User: My target is the sodium-specific ATP synthase epsilon chain from Thermosediminibacteraceae, and the site is a chemical puzzle: acidic and basic side chains crowd around small greasy patches on strand edges and loops. A binder has to answer both charges while still packing well. My starting point is a nanobody, with each chain numbered straight through from its first residue.
Target sequence: MTFRFIMFSPSGSVEHDVTKLILPGLEGDIGVLARHAPEIIALRAGRLKVLGNDFEEYYSVGTGLVKVLPRETTVITEYFKRDGA
Starting nanobody: QVQLVESGGGLVQAGDSLTLSCAASGRISSVYNMGWFRQHPGKEREFVASISLKSNTKYYADSVKGRFTISRDDVKNMVYLQMNSLKPEDTAVYYCAASDKNGDYDSASEYAYWGQGTQVTVSS

Expert: One caution first: the structures here are computed, and every verdict I give comes from predicted interface scores, not measured affinity. In the starting model, CDR2 lies along target residues V14, E15, H16, F55, E57 and Y59, while CDR3 reaches K81, R82 and A85. Framework residues Y60, D62 and K65 extend the contact toward S13, S11, P10 and F8.

User: Let's begin in CDR3. Binder D104 forms a salt bridge with target K81. Categorise D104Y: affinity-enhancing, affinity-reducing, or affinity-neutral.

Expert: Affinity-reducing, by a large predicted margin, so the start remains the current lead. Y104 has no reliably modelled position. Tyrosine has no negative charge to offer K81, which probably accounts for much of the loss.

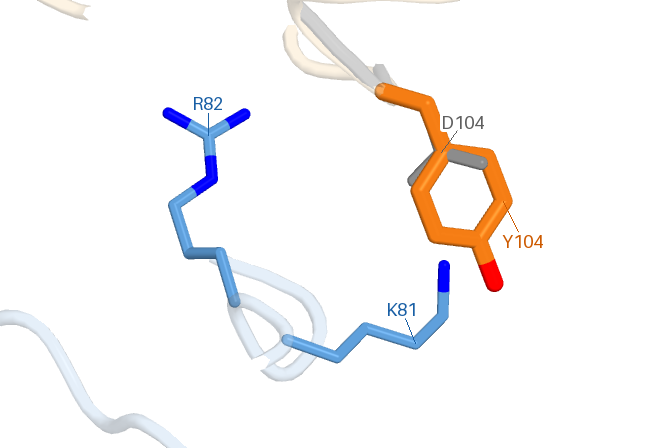
D104Y, with the old side chain in gray, the new one in orange and target residues K81 and R82 in blue. Each close-up shows one of several predicted models, with close polar atoms joined by dashes; only those that persist from model to model count as bonds in the text.

User: Next, CDR2. Binder N56 makes only slight contact with target H16. Would you expect N56G to help this binder engage the target?

Expert: Yes, the prediction is that it should help, and N56G becomes part of the current lead. G56 still only grazes H16, so the contacts don't explain the gain.

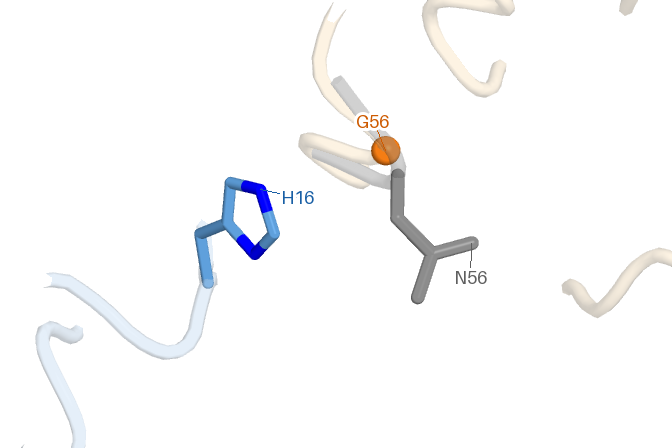
N56G in CDR2, beside target H16.

User: Binder Y59, also in CDR2, packs against target V14, Y59 and R82, and hydrogen-bonds to the last two. Would Y59M tighten or loosen the grip on the target?

Expert: Loosen it, and badly, according to the model; the current lead stays. M59 keeps only the packing on V14. A new hydrogen bond from binder Y60 to target E15 doesn't make up the difference. Methionine is greasy enough for V14 but lacks tyrosine's aromatic ring and hydroxyl, a likely reason for the drop.

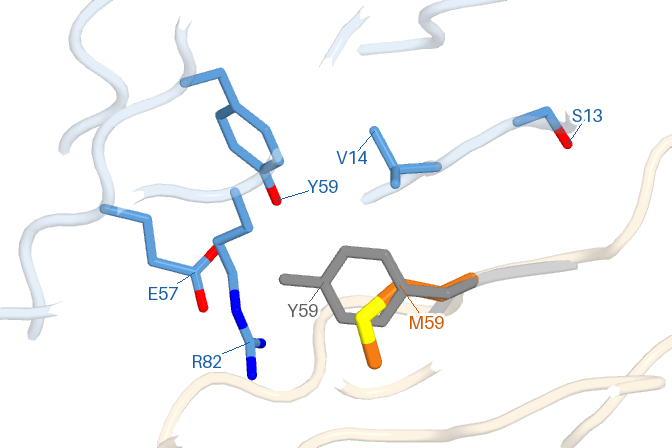
Y59M, with target S13, V14, E57, Y59 and R82.

User: Same position, opposite character: Y59R puts a positive charge where that tyrosine packs and hydrogen-bonds. Tell me whether it affects how the binder binds the target.

Expert: It seems to: predicted binding weakens severely, and the lead is unchanged. R59 can't be placed with confidence, so its contacts are unknown. A plausible problem is repulsion, since target R82 is also positive.

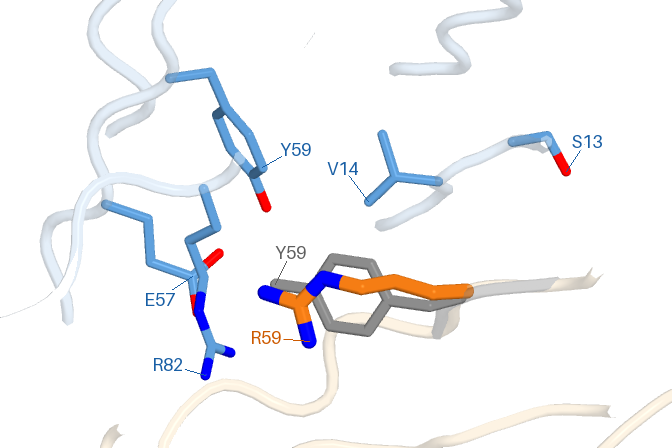
Y59R, with target S13, V14, E57, Y59 and R82.

User: Back to G56, which the lead now carries and which only brushes target H16. Categorise G56Q: affinity-enhancing, affinity-reducing, or affinity-neutral.

Expert: Strongly affinity-reducing, as predicted, so glycine stays. Q56 touches H16 no more than glycine does. The longer side chain gains nothing visible, and its bulk may be the trouble.

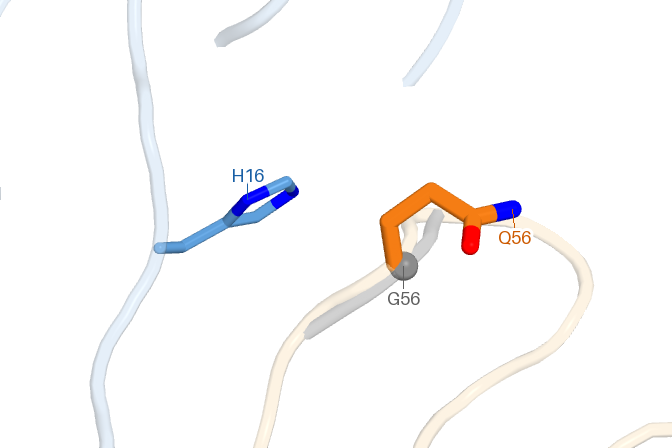
G56Q, beside target H16.

User: Now D104Y again, this time on the lead with G56, where D104 makes only light contact with target K81. Would you expect it to help this binder engage the target?

Expert: No, it should hinder engagement, again by a large predicted margin, and D104 is kept. Y104 once more lacks a dependable position. As before, losing a negative charge near K81 is the likeliest reason.

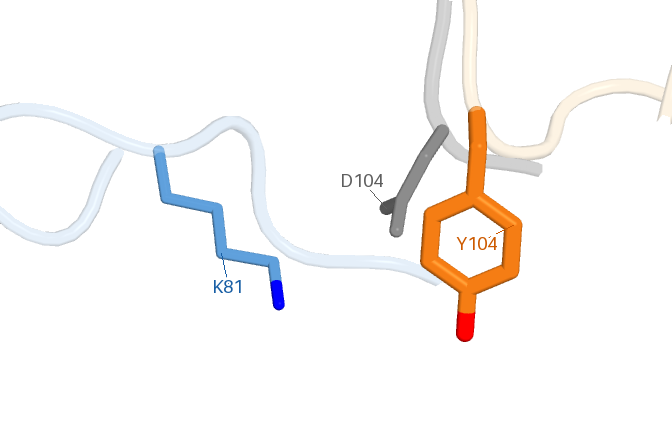
D104Y on the lead carrying G56, with target K81.

User: Binder K58, in CDR2, pairs with target E15 backbone to backbone. Would K58Q tighten or loosen the grip on the target?

Expert: Loosen it greatly, the model says, so the lead keeps K58. Q58 has no trustworthy placement. The recorded contact doesn't involve the lysine side chain, so it can't explain the loss; perhaps lysine's positive charge is useful near acidic E15.

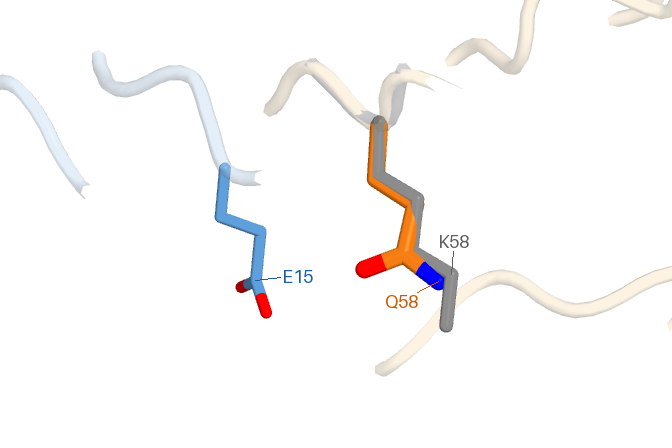
K58Q, with target E15.

User: Next door, binder T57 packs on target H16 and hydrogen-bonds to target E57. Tell me whether T57A affects how the binder binds the target.

Expert: It seems to: predicted binding improves by a large margin, and T57A joins the current lead. A57 still packs on H16, but the hydrogen bond to E57 is gone, as is one from the backbone of binder S55 to H16. With contacts lost rather than gained, the interface doesn't explain the result.

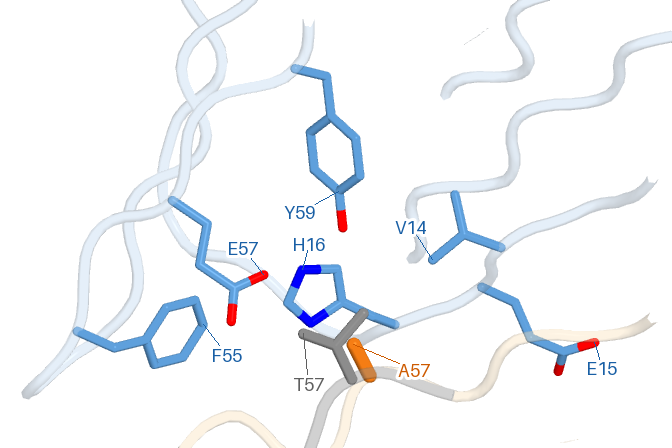
T57A, with target V14, E15, H16, F55, E57 and Y59.

User: Over in CDR1, binder V31 has no steady contact with the target. Categorise V31L: affinity-enhancing, affinity-reducing, or affinity-neutral.

Expert: Affinity-neutral, by prediction, so V31 stays. L31 makes no steady contact either, which fits a swap between two greasy side chains away from the interface.

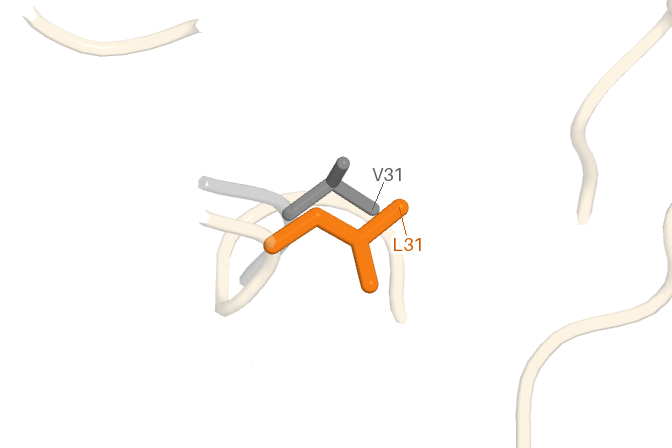
V31L in CDR1, where no target residue is close enough to be drawn.

User: Consider binder Y59 once more, on the lead with A57. It packs on target V14 and Y59 and hydrogen-bonds to target Y59 and R82. Would you expect Y59I to help?

Expert: No, it should hinder engagement, the prediction says, and the tyrosine is retained. I59 packs on V14 alone. Binder Y32 and N33 pick up hydrogen bonds to target E57 and R82, while the one from G103's backbone to R82 disappears. Isoleucine, like methionine, offers neither ring nor hydroxyl, which probably costs more than the new bonds return.

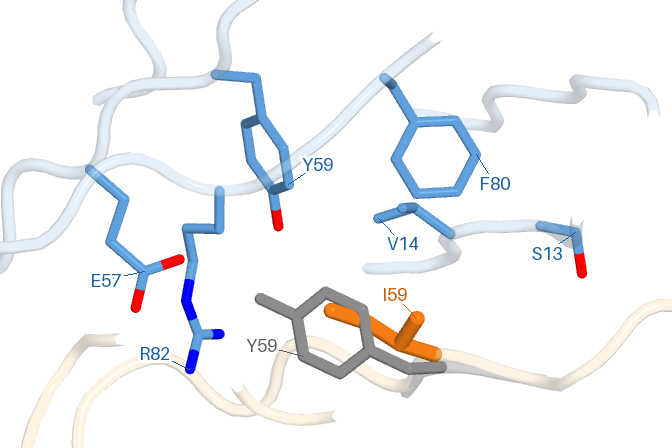
Y59I, with target S13, V14, E57, Y59, F80 and R82.

User: Binder N33, in CDR1, only just reaches target R82. Would N33D tighten or loosen the grip on the target?

Expert: Tighten it, in the model's estimate, and N33D enters the current lead. D33 forms a salt bridge with R82, and neighbouring Y32 now packs on the same arginine. Placing a negative charge opposite a positive one is the likely benefit.

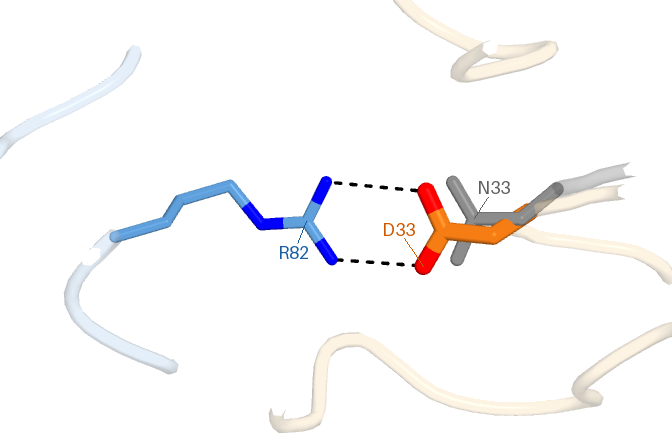
N33D, with target R82.

User: What if that side chain is removed altogether? D33G would take away the salt bridge to target R82. Tell me whether it affects how the binder binds the target.

Expert: It seems to: predicted binding weakens, and D33 is kept. G33 has no steady contact, Y32 no longer packs on R82, and N102 stops packing on target G84. Losing the negative charge probably matters most.

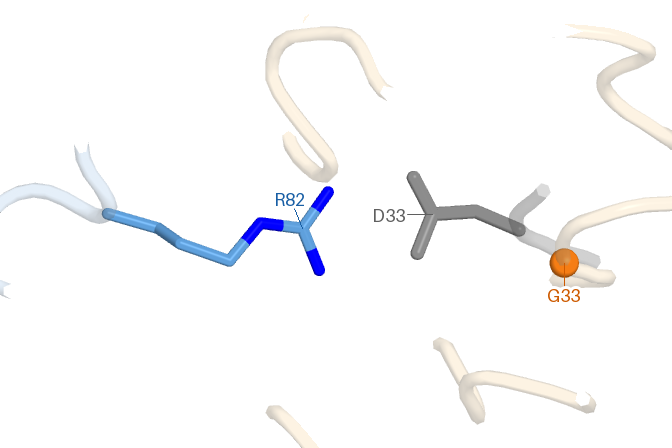
D33G, with target R82.

User: In CDR3, binder Y105 packs on target R82. Categorise Y105M: affinity-enhancing, affinity-reducing, or affinity-neutral.

Expert: Affinity-reducing, as predicted, so the lead stands. M105 actually packs on both F80 and R82. Y32 gains a hydrogen bond to target E57 and D104 packs on K81, though N102 loses G84. Contact alone would not predict a loss; perhaps the aromatic ring suits the arginine better.

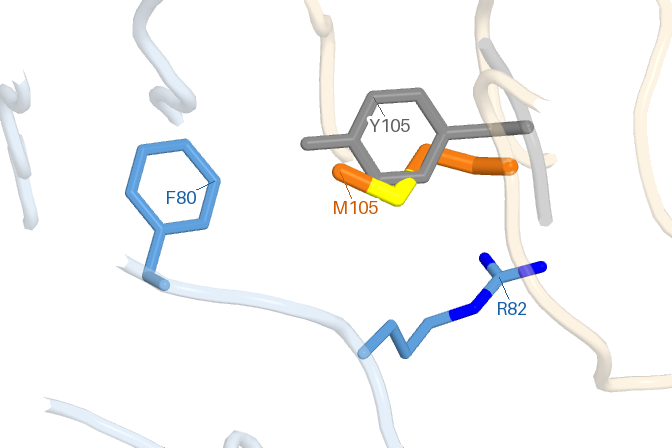
Y105M, with target F80 and R82.

User: Binder N102, also in CDR3, hydrogen-bonds to target R82 and to the backbone of target D83, and packs on G84. Would you expect N102Q to help this binder engage the target?

Expert: No, predicted engagement seems unaffected, and N102 remains. That is surprising, because Q102 only skims R82, D83 and A85, and Y32 comes away from R82. The contacts don't explain why so little changes.

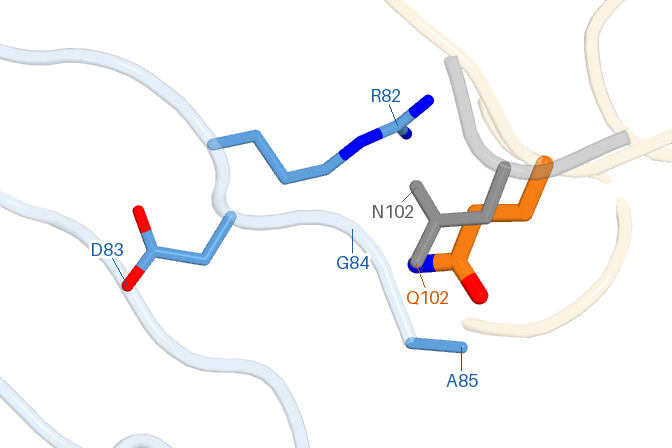
N102Q, with target R82, D83, G84 and A85.

User: Binder S55, in CDR2, packs on target F55 and E57 and hydrogen-bonds to E57. Would S55Y tighten or loosen the grip on the target?

Expert: Loosen it, by the model's reckoning, so serine is kept. Y55 still packs on F55 and E57, and its backbone bonds to H16, but the hydrogen bond to E57 is lost and Y32 leaves R82. The larger side chain may simply fit poorly here.

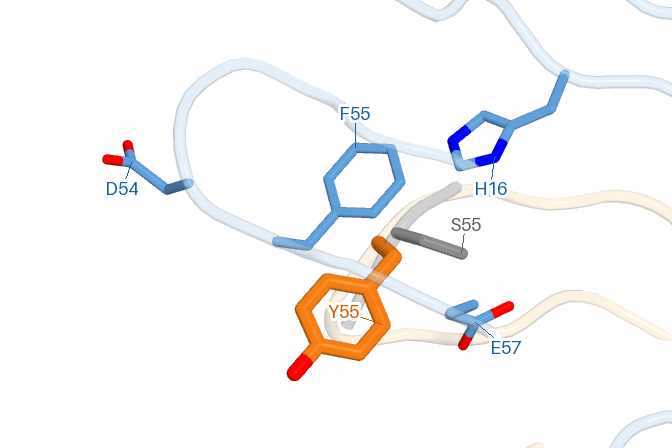
S55Y, with target H16, D54, F55 and E57.

User: And G56, which lightly touches target E15 and H16? Tell me whether G56S affects how the binder binds the target.

Expert: It doesn't appear to, in the prediction, so glycine stays. S56 just touches E15. Serine is small, which may be why it is tolerated where glutamine is not.

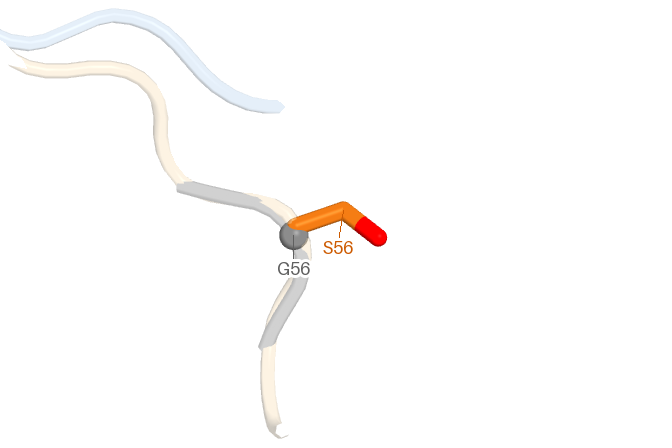
G56S in CDR2, where no target residue is close enough to be drawn.

User: Where does that leave the design?

Expert: The best design is the start plus N33D/N56G/T57A, predicted to be far better than the original. Whether it truly binds is unknown.
Best design: QVQLVESGGGLVQAGDSLTLSCAASGRISSVYDMGWFRQHPGKEREFVASISLKSGAKYYADSVKGRFTISRDDVKNMVYLQMNSLKPEDTAVYYCAASDKNGDYDSASEYAYWGQGTQVTVSS

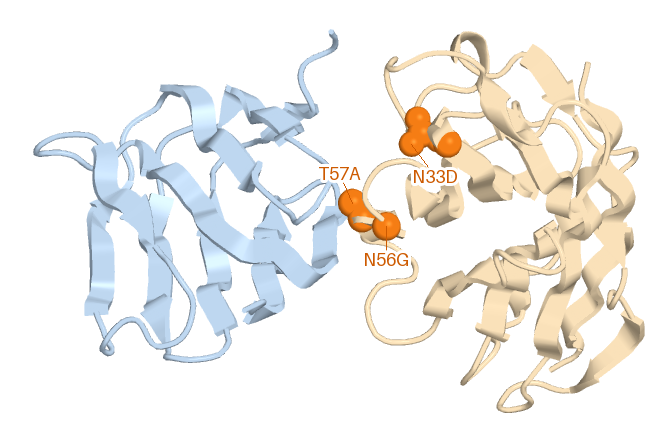
The whole complex, with the target in pale blue, the binder in pale orange and the side chains that differ from the start as orange spheres.

User: So what does this target want from a binder?

Expert: The predictions favor matching charge around the basic patch. An acid at 33 pairs with target R82, and both asparagine and glycine there rank lower. D104, near K81, should not become tyrosine.

They also favor tyrosine at 59, where it can pack on V14 and Y59 and hydrogen-bond to Y59 and R82; methionine, isoleucine and arginine all fall short. Y105 is preferred over methionine against R82.

Along the rest of CDR2, small is the safer choice. Glycine or serine suits 56, with asparagine weaker and glutamine much worse. Alanine beats threonine at 57, and serine beats tyrosine at 55. Keep K58, although its contacts don't show why. Position 102 accepts asparagine or glutamine, and 31 accepts valine or leucine.

Y60, D62 and K65 also support the modelled interface, but no mutation here tests them. Above all, avoid bulk at 55 and 56, avoid positive charge at 59, and don't judge a mutation by its contacts alone: T57A loses hydrogen bonds and is still predicted to be much better.